The target is a DUF3718 domain-containing protein from Photobacterium, or possibly one domain of it.

Target sequence: MKRWVAICLLAVLGTANASFAEDKAAYEDCVLQHVSLAENGTAANLMTNACHRLYIDNFMLSEKDQSYFQCLLEYLPPSKSTPVAMRIKSTCNSKHRSLFN

Starting minibinder sequence: SEAEKIEKILEKIASLLKENDGGERLHDAKALLAYVEKAIEKGNFTREVLSFAYQIAKSLTEDMPSAQKTIEEIKEEIKAL

Predicted starting complex, target first:
Amino acid sequence: MKRWVAICLLAVLGTANASFAEDKAAYEDCVLQHVSLAENGTAANLMTNACHRLYIDNFMLSEKDQSYFQCLLEYLPPSKSTPVAMRIKSTCNSKHRSLFN
Amino acid sequence: SEAEKIEKILEKIASLLKENDGGERLHDAKALLAYVEKAIEKGNFTREVLSFAYQIAKSLTEDMPSAQKTIEEIKEEIKAL
């Protein structure tokens, strides 16, 4: 199990030279596709961070983390208030990032 | 040695977790700290232990502006192994 995570991380690192501009473009597409739909500043900030973690700051990003950030991008757009956005964040975290499973 | 470098990084992760109470995620932060301290006690300085500790520490500290400089330093130290 742990060896599979290491193999995936090494594959991501191997694309660094050709991928810097590609990573920026993917991040920008993520923002335009998802953050543009946010109806609340907190939701927009959480979704922007999710895009950044998925495409820019993804060194050793686990499958659990990836699922968590995708959960945020999927469910945050309709939130109208910070309390609702924070509840969605907490729910996505509980659903996908159990610490010791 | 690589093991000495891993040990130092694990100690830095432990210090980071001690400085940050975790708030809502306090239980998870204490659990990771215990895991890291046990690895240090046993001399278990492997890339697998380090990768696990880093992944969880990054997750636990993502909402803590005061932790961001340290977590970025840890990332760069791991990349340099």

All the structures and binding effects described here were predicted by computation, and none was measured.

We began with E19K, in the binder's first helix, and predicted binding was far weaker. E19 had made no consistent contact with the target, yet with lysine there the binder could not be placed with confidence. The contacts did not explain the loss, and the starting design remained the parent, the best design so far.

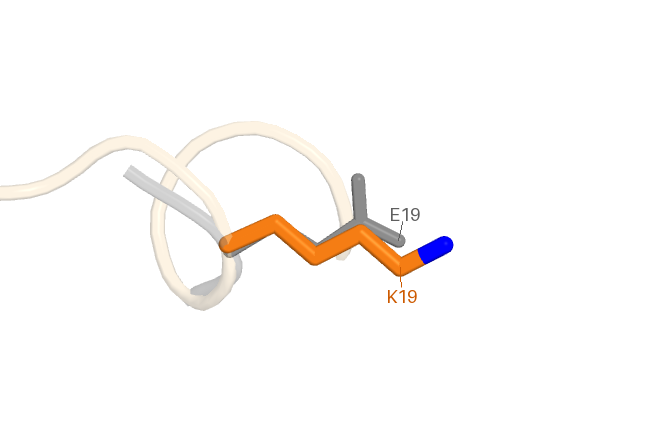
E19K is laid onto the parent's pose, with the old side chain gray and the new one orange; target residues are blue in close-ups, but none is near enough to appear here. The close-ups each come from a single predicted structure, whose polar contacts are dashed; the description keeps to bonds found in a majority of the models.

The next step, E48K in helix 3, was predicted to weaken binding greatly. This glutamate also had no regular partner on the target, and reversing its charge left the binding mode uncertain. No direct contact accounted for that.

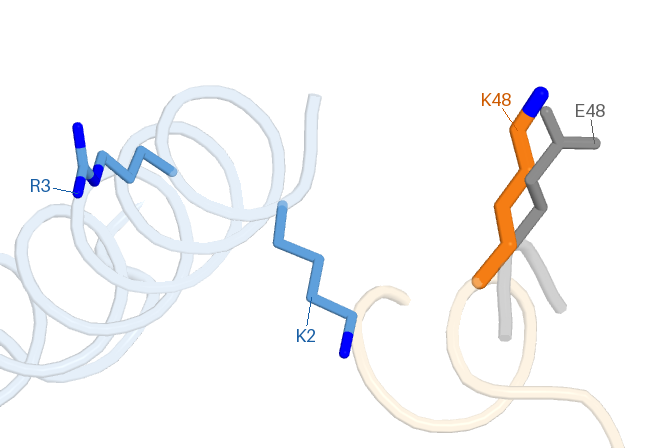
E48K is shown with target residues K2 and R3.

With D63E, in the loop after helix 3, the modelled interface deteriorated sharply. Aspartate had formed a salt bridge with the target's K89, and glutamate kept it. Elsewhere, the binder's R25 and S59 gained hydrogen bonds, while its S51 and I78 came away from the target's M60. The extra methylene may have shifted the fit, so keeping the charge was not enough.

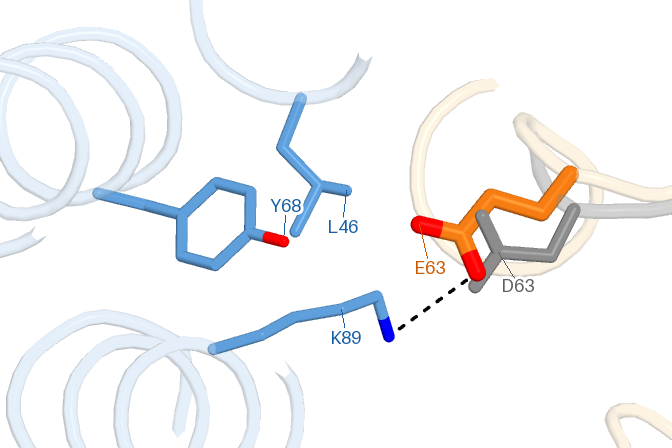
D63E is shown with target residues L46, Y68 and K89.

K58F, in helix 3, lowered predicted affinity. The lysine had lain against the target's R53, a like charge, while forming a salt bridge with its D57. Phenylalanine still rested on R53 and removed the repulsion, but gave up the bridge. The binder also lost the hydrogen bond from S59 to the target's R97 and some packing on M60. The lysine's attraction to D57 probably outweighed its awkward neighbour.

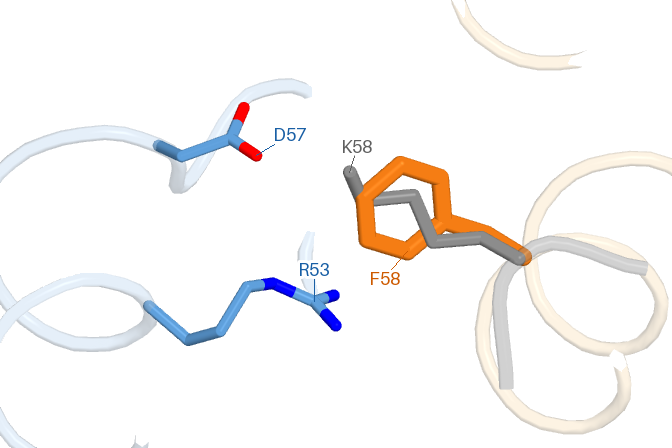
K58F is shown with target residues R53 and D57.

Then came I78V, in helix 4, and predicted binding was much weaker. Isoleucine had packed against the target's F59 and M60, two hydrophobic loop residues. Valine is only one carbon smaller, but it gave no reliable model of the complex, perhaps because it filled that space less well.

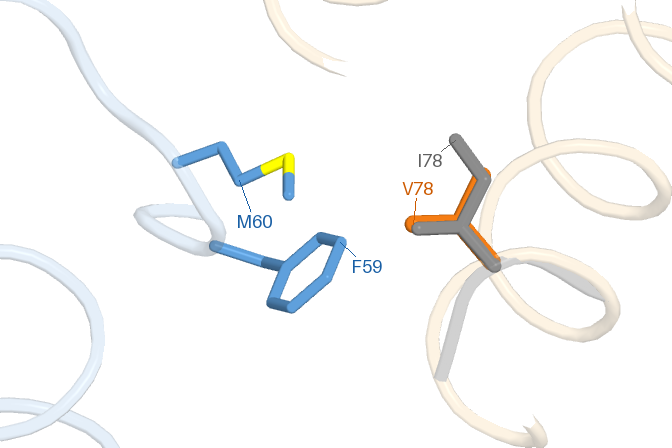
I78V is laid onto the parent's pose beside target residues F59 and M60.

With I56E, in helix 3, the modelled interface improved. Isoleucine had packed on the target's L99. Glutamate kept that contact and added a salt bridge to the target's K64. This probably suited a site with both a hydrophobic and a charged neighbour, since glutamate has a short hydrocarbon stem beneath its acidic tip. The binder's R25 also gained a hydrogen bond to the target's N93, and its F52 settled against L99, although S51, Q55 and I78 lost their packing on M60. This design became the parent.

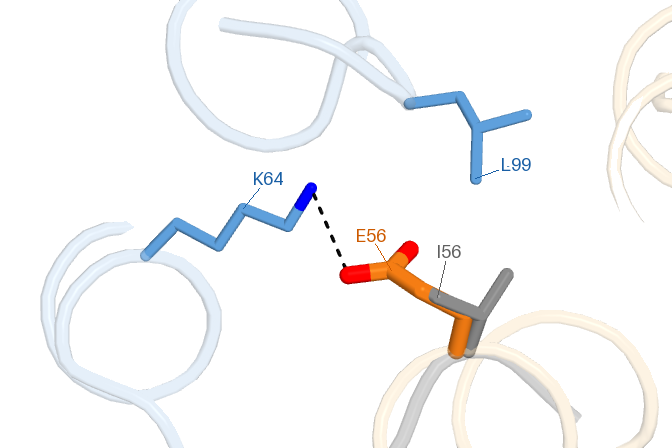
I56E is shown with target residues K64 and L99.

On that background, D63P was predicted to weaken binding severely. The parent's aspartate paired with the target's K89, whereas the proline variant could not be positioned reliably. Proline removes the charge and restricts the loop's backbone, and either could have mattered.

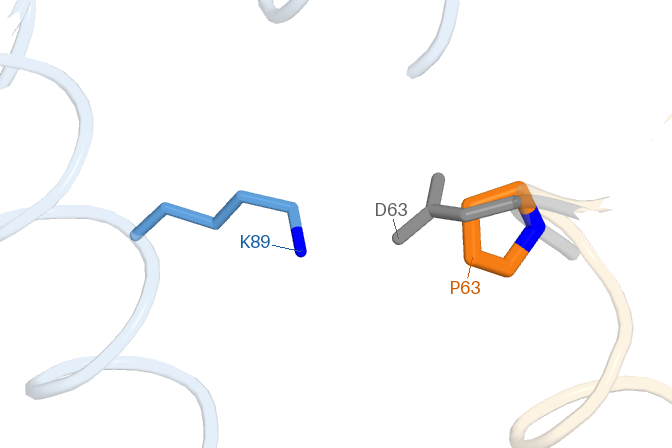
D63P is laid onto the parent's pose beside target residue K89.

Predicted affinity was lower with R25S, in the loop before helix 2. Arginine had lain against the target's N93 and hydrogen-bonded to it, despite being near the positively charged R97. Serine made no lasting contact, and the binder's F52 left the target's L99, though Q55 regained M60. The short side chain presumably could not reach N93.

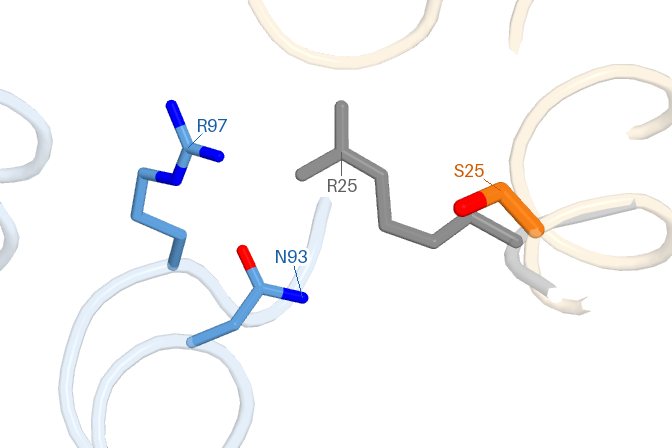
R25S is shown with target residues N93 and R97.

I78M also made predicted binding weaker. In this parent, isoleucine touched only the target's F59. Methionine reached both F59 and M60, and the binder's S51 returned to M60. But the hydrogen bond from R25 to the target's N93 was lost, as was the packing of F52 on L99. A gain at one site may have been paid for across the interface.

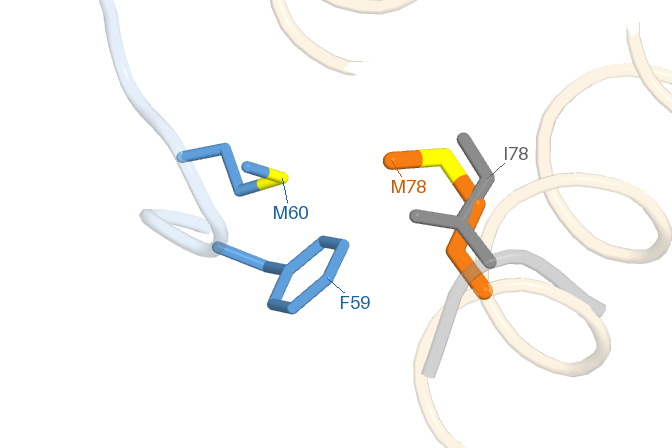
I78M is shown with target residues F59 and M60.

At the same position, I78N brought a large drop in predicted affinity. Where isoleucine had rested on the target's F59, asparagine left no dependable binding mode. A small polar amide is probably a poor substitute for hydrocarbon beside that aromatic ring.

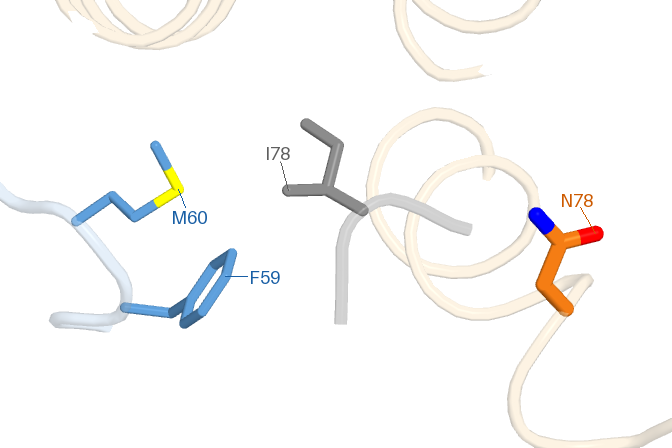
I78N is laid onto the parent's pose beside target residues F59 and M60.

The following step was R25E, and the modelled interface deteriorated markedly. Glutamate removed the like-charge pairing with the target's R97 and still hydrogen-bonded to N93, while the binder's Q55 regained M60. However, it no longer packed on N93 as arginine had, and it formed no salt bridge with R97. Both replacements at this position lost that packing, which suggests it mattered, but the contacts did not explain why glutamate fared worse than serine.

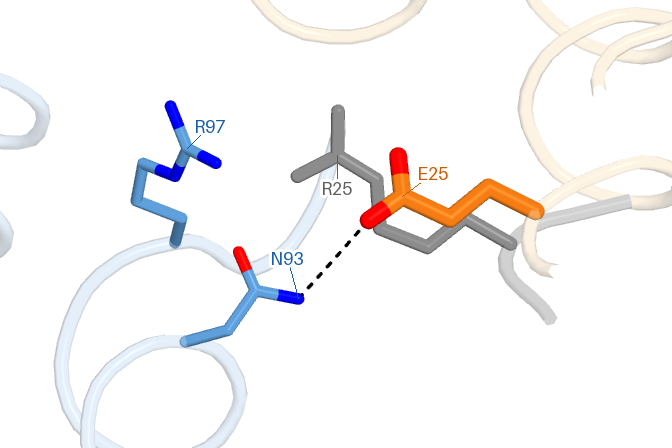
R25E is shown with target residues N93 and R97.

Q55T, in helix 3, was predicted to weaken binding substantially. Glutamine had hydrogen-bonded to the backbone of the target's M60 and leaned on its S62. Threonine kept the hydrogen bond but lost S62, and the binder's R25 lost its bond to N93. Glutamine's greater length may have let it serve both neighbours without disturbing the fit.

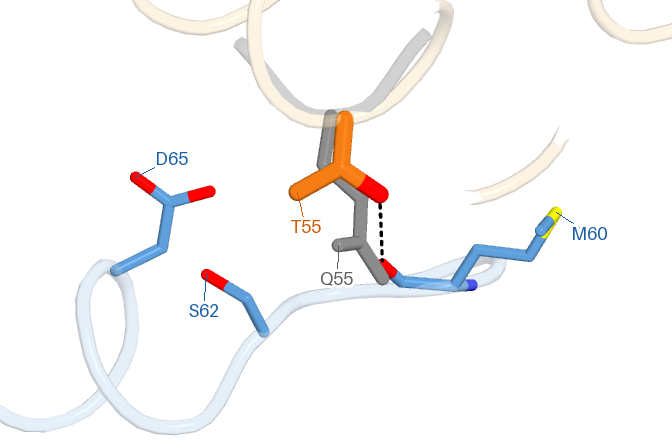
Q55T is shown with target residues M60, S62 and D65.

Back in helix 4, I78Y left predicted affinity far lower. Isoleucine's packing on the target's F59 gave way to an uncertain placement of the whole binder. Tyrosine could in principle stack with phenylalanine, but its rigid ring may have been too bulky here.

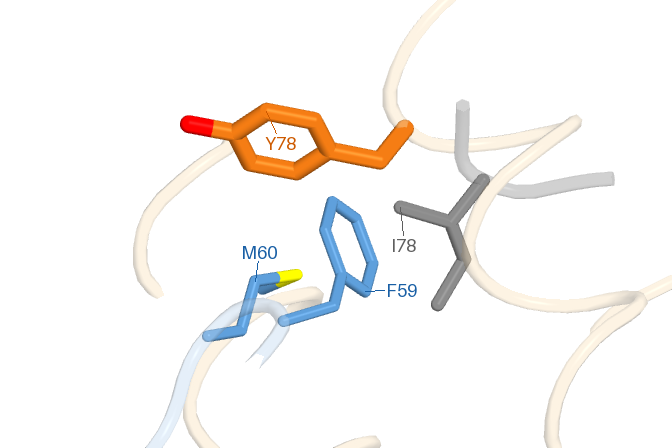
I78Y is laid onto the parent's pose beside target residues F59 and M60.

With L32K, in helix 2, predicted binding became much weaker. The parent's leucine packed on the target's L99, and the lysine variant had no convincing bound arrangement. Putting a charge into a contact between leucines was probably costly.

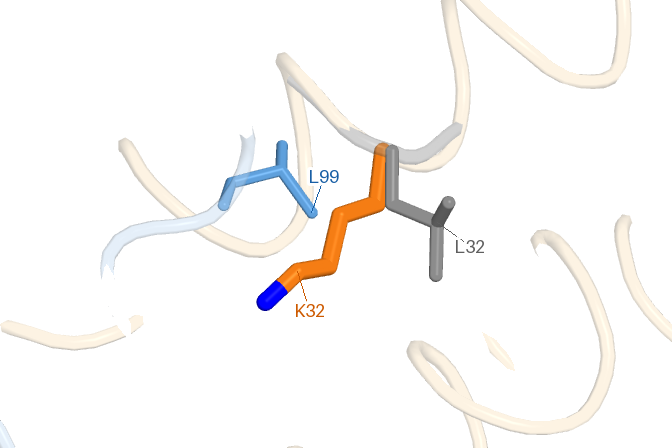
L32K is laid onto the parent's pose beside target residue L99.

The modelled interface deteriorated greatly with I78W. Tryptophan touched the target's M60 as well as F59, isoleucine's existing partner, but the binder's Q55 lost its hydrogen bond to the M60 backbone. The large ring may have displaced that part of the interface. As with methionine, touching more of the target did not mean stronger predicted binding.

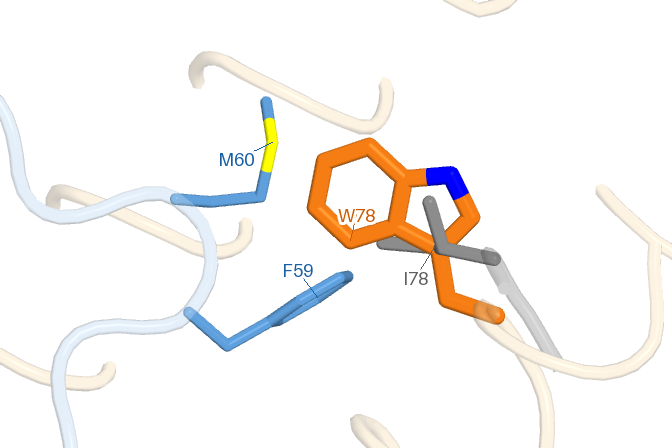
I78W is shown with target residues F59 and M60.

D63S made predicted binding far weaker. Serine could not replace aspartate's salt bridge to the target's K89, and the complex was no longer modelled with confidence. Since glutamate had kept the bridge and also fared badly, aspartate's length or its effect on the loop probably mattered alongside its charge.

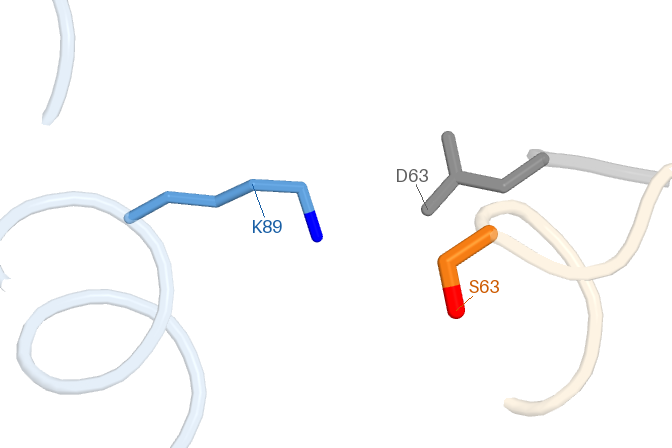
D63S is shown with target residue K89.

Predicted affinity fell steeply with L32Y. Tyrosine packed on the target's L99, just as leucine had, but the binder's F52 and E56 both lost their hold on that residue, and R25 lost its hydrogen bond to N93. The ring may have crowded out its neighbours. Taken with the lysine result, this suggested a need for a modestly sized, nonpolar side chain.

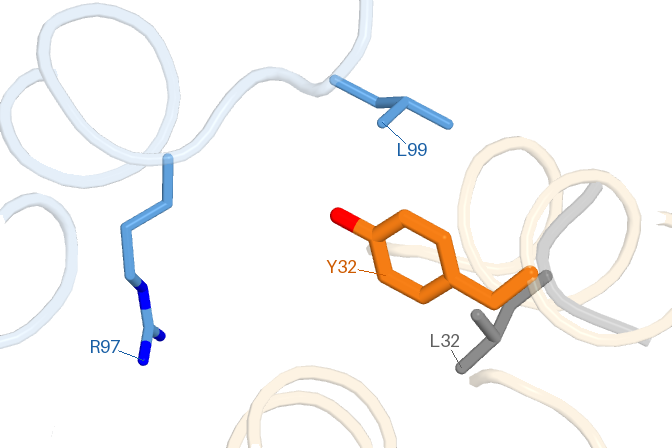
L32Y is shown with target residues R97 and L99.

E72M, in helix 4, was predicted to weaken binding drastically. Glutamate had sat near the target's D57, another negative charge. Methionine removed that apparent repulsion, yet the binder's position became unreliable. The contacts offered no explanation.

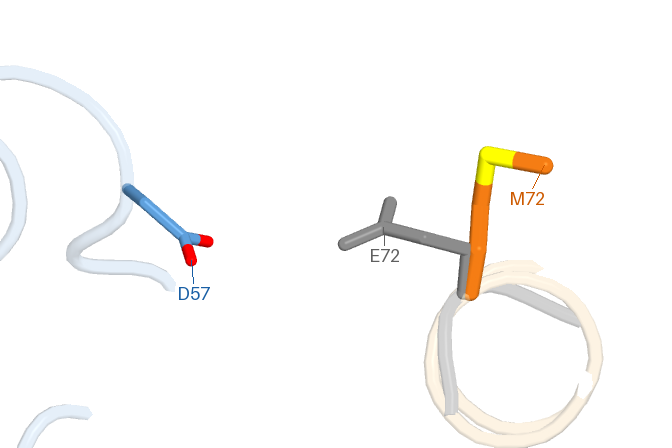
E72M is laid onto the parent's pose beside target residue D57.

With A29K, in helix 2, predicted binding was stronger, and the edit was kept. Neither alanine nor lysine made a persistent contact with the target, so the contacts did not explain the gain. An indirect effect on the helix or on the binder's overall charge was possible.

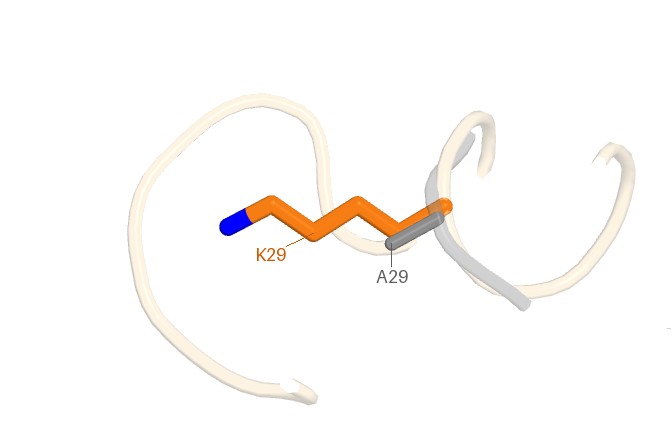
A29K is shown alone, with no target residue near enough to be drawn.

The best design overall therefore carried I56E+A29K. Its predicted binding was far stronger than that of the starting design, and its interface was modelled with confidence.

Final minibinder sequence: SEAEKIEKILEKIASLLKENDGGERLHDKKALLAYVEKAIEKGNFTREVLSFAYQEAKSLTEDMPSAQKTIEEIKEEIKAL

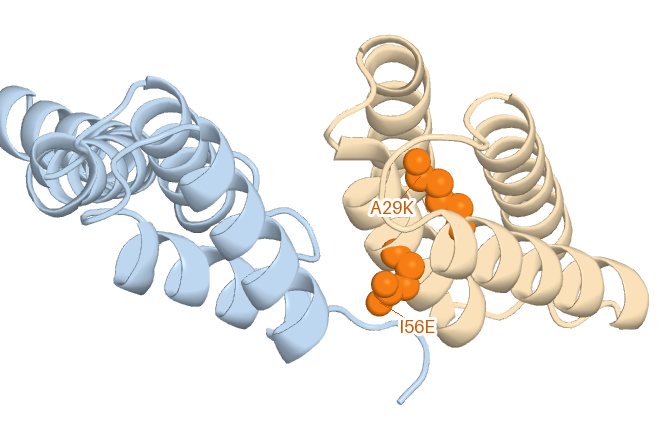
The whole final complex is shown with the target pale blue, the binder pale orange and the side chains changed by I56E+A29K as orange spheres.

So what does this target want from a binder? The predictions favored closely fitted packing at two hydrophobic sites. At the target's F59 and M60, the binder's Y54 lay against both residues, while K75, I78 and K79 gathered around F59. Isoleucine was preferred at position 78 over every smaller, larger, polar or more flexible replacement tried, and glutamine at 55 supplied a backbone hydrogen bond to M60 while reaching S62. At the target's L99, the binder's D28, F52 and E56 provided the final packing, and leucine at 32 was preferred to lysine or tyrosine.

Around those sites, the predictions favored well-placed polar side chains: glutamate at binder position 56 for the target's K64, lysine at 58 for D57, and arginine at 25 for N93. The binder's E62 bridged the target's R53 and R97, and S59 hydrogen-bonded to R97, though neither was edited. Aspartate was preferred at 63, even though the binder's E24 held the salt bridge to K89 in the final model. Lysine at 29 helped without an evident partner.

The predictions argued against adding bulk at binder positions 32 and 78, shortening the side chains at 25 and 55, and swapping glutamate for lysine at 19 or 48. They also argued against removing a residue merely because a like charge lay nearby, since every such edit, at 25, 58 and 72, lowered predicted affinity.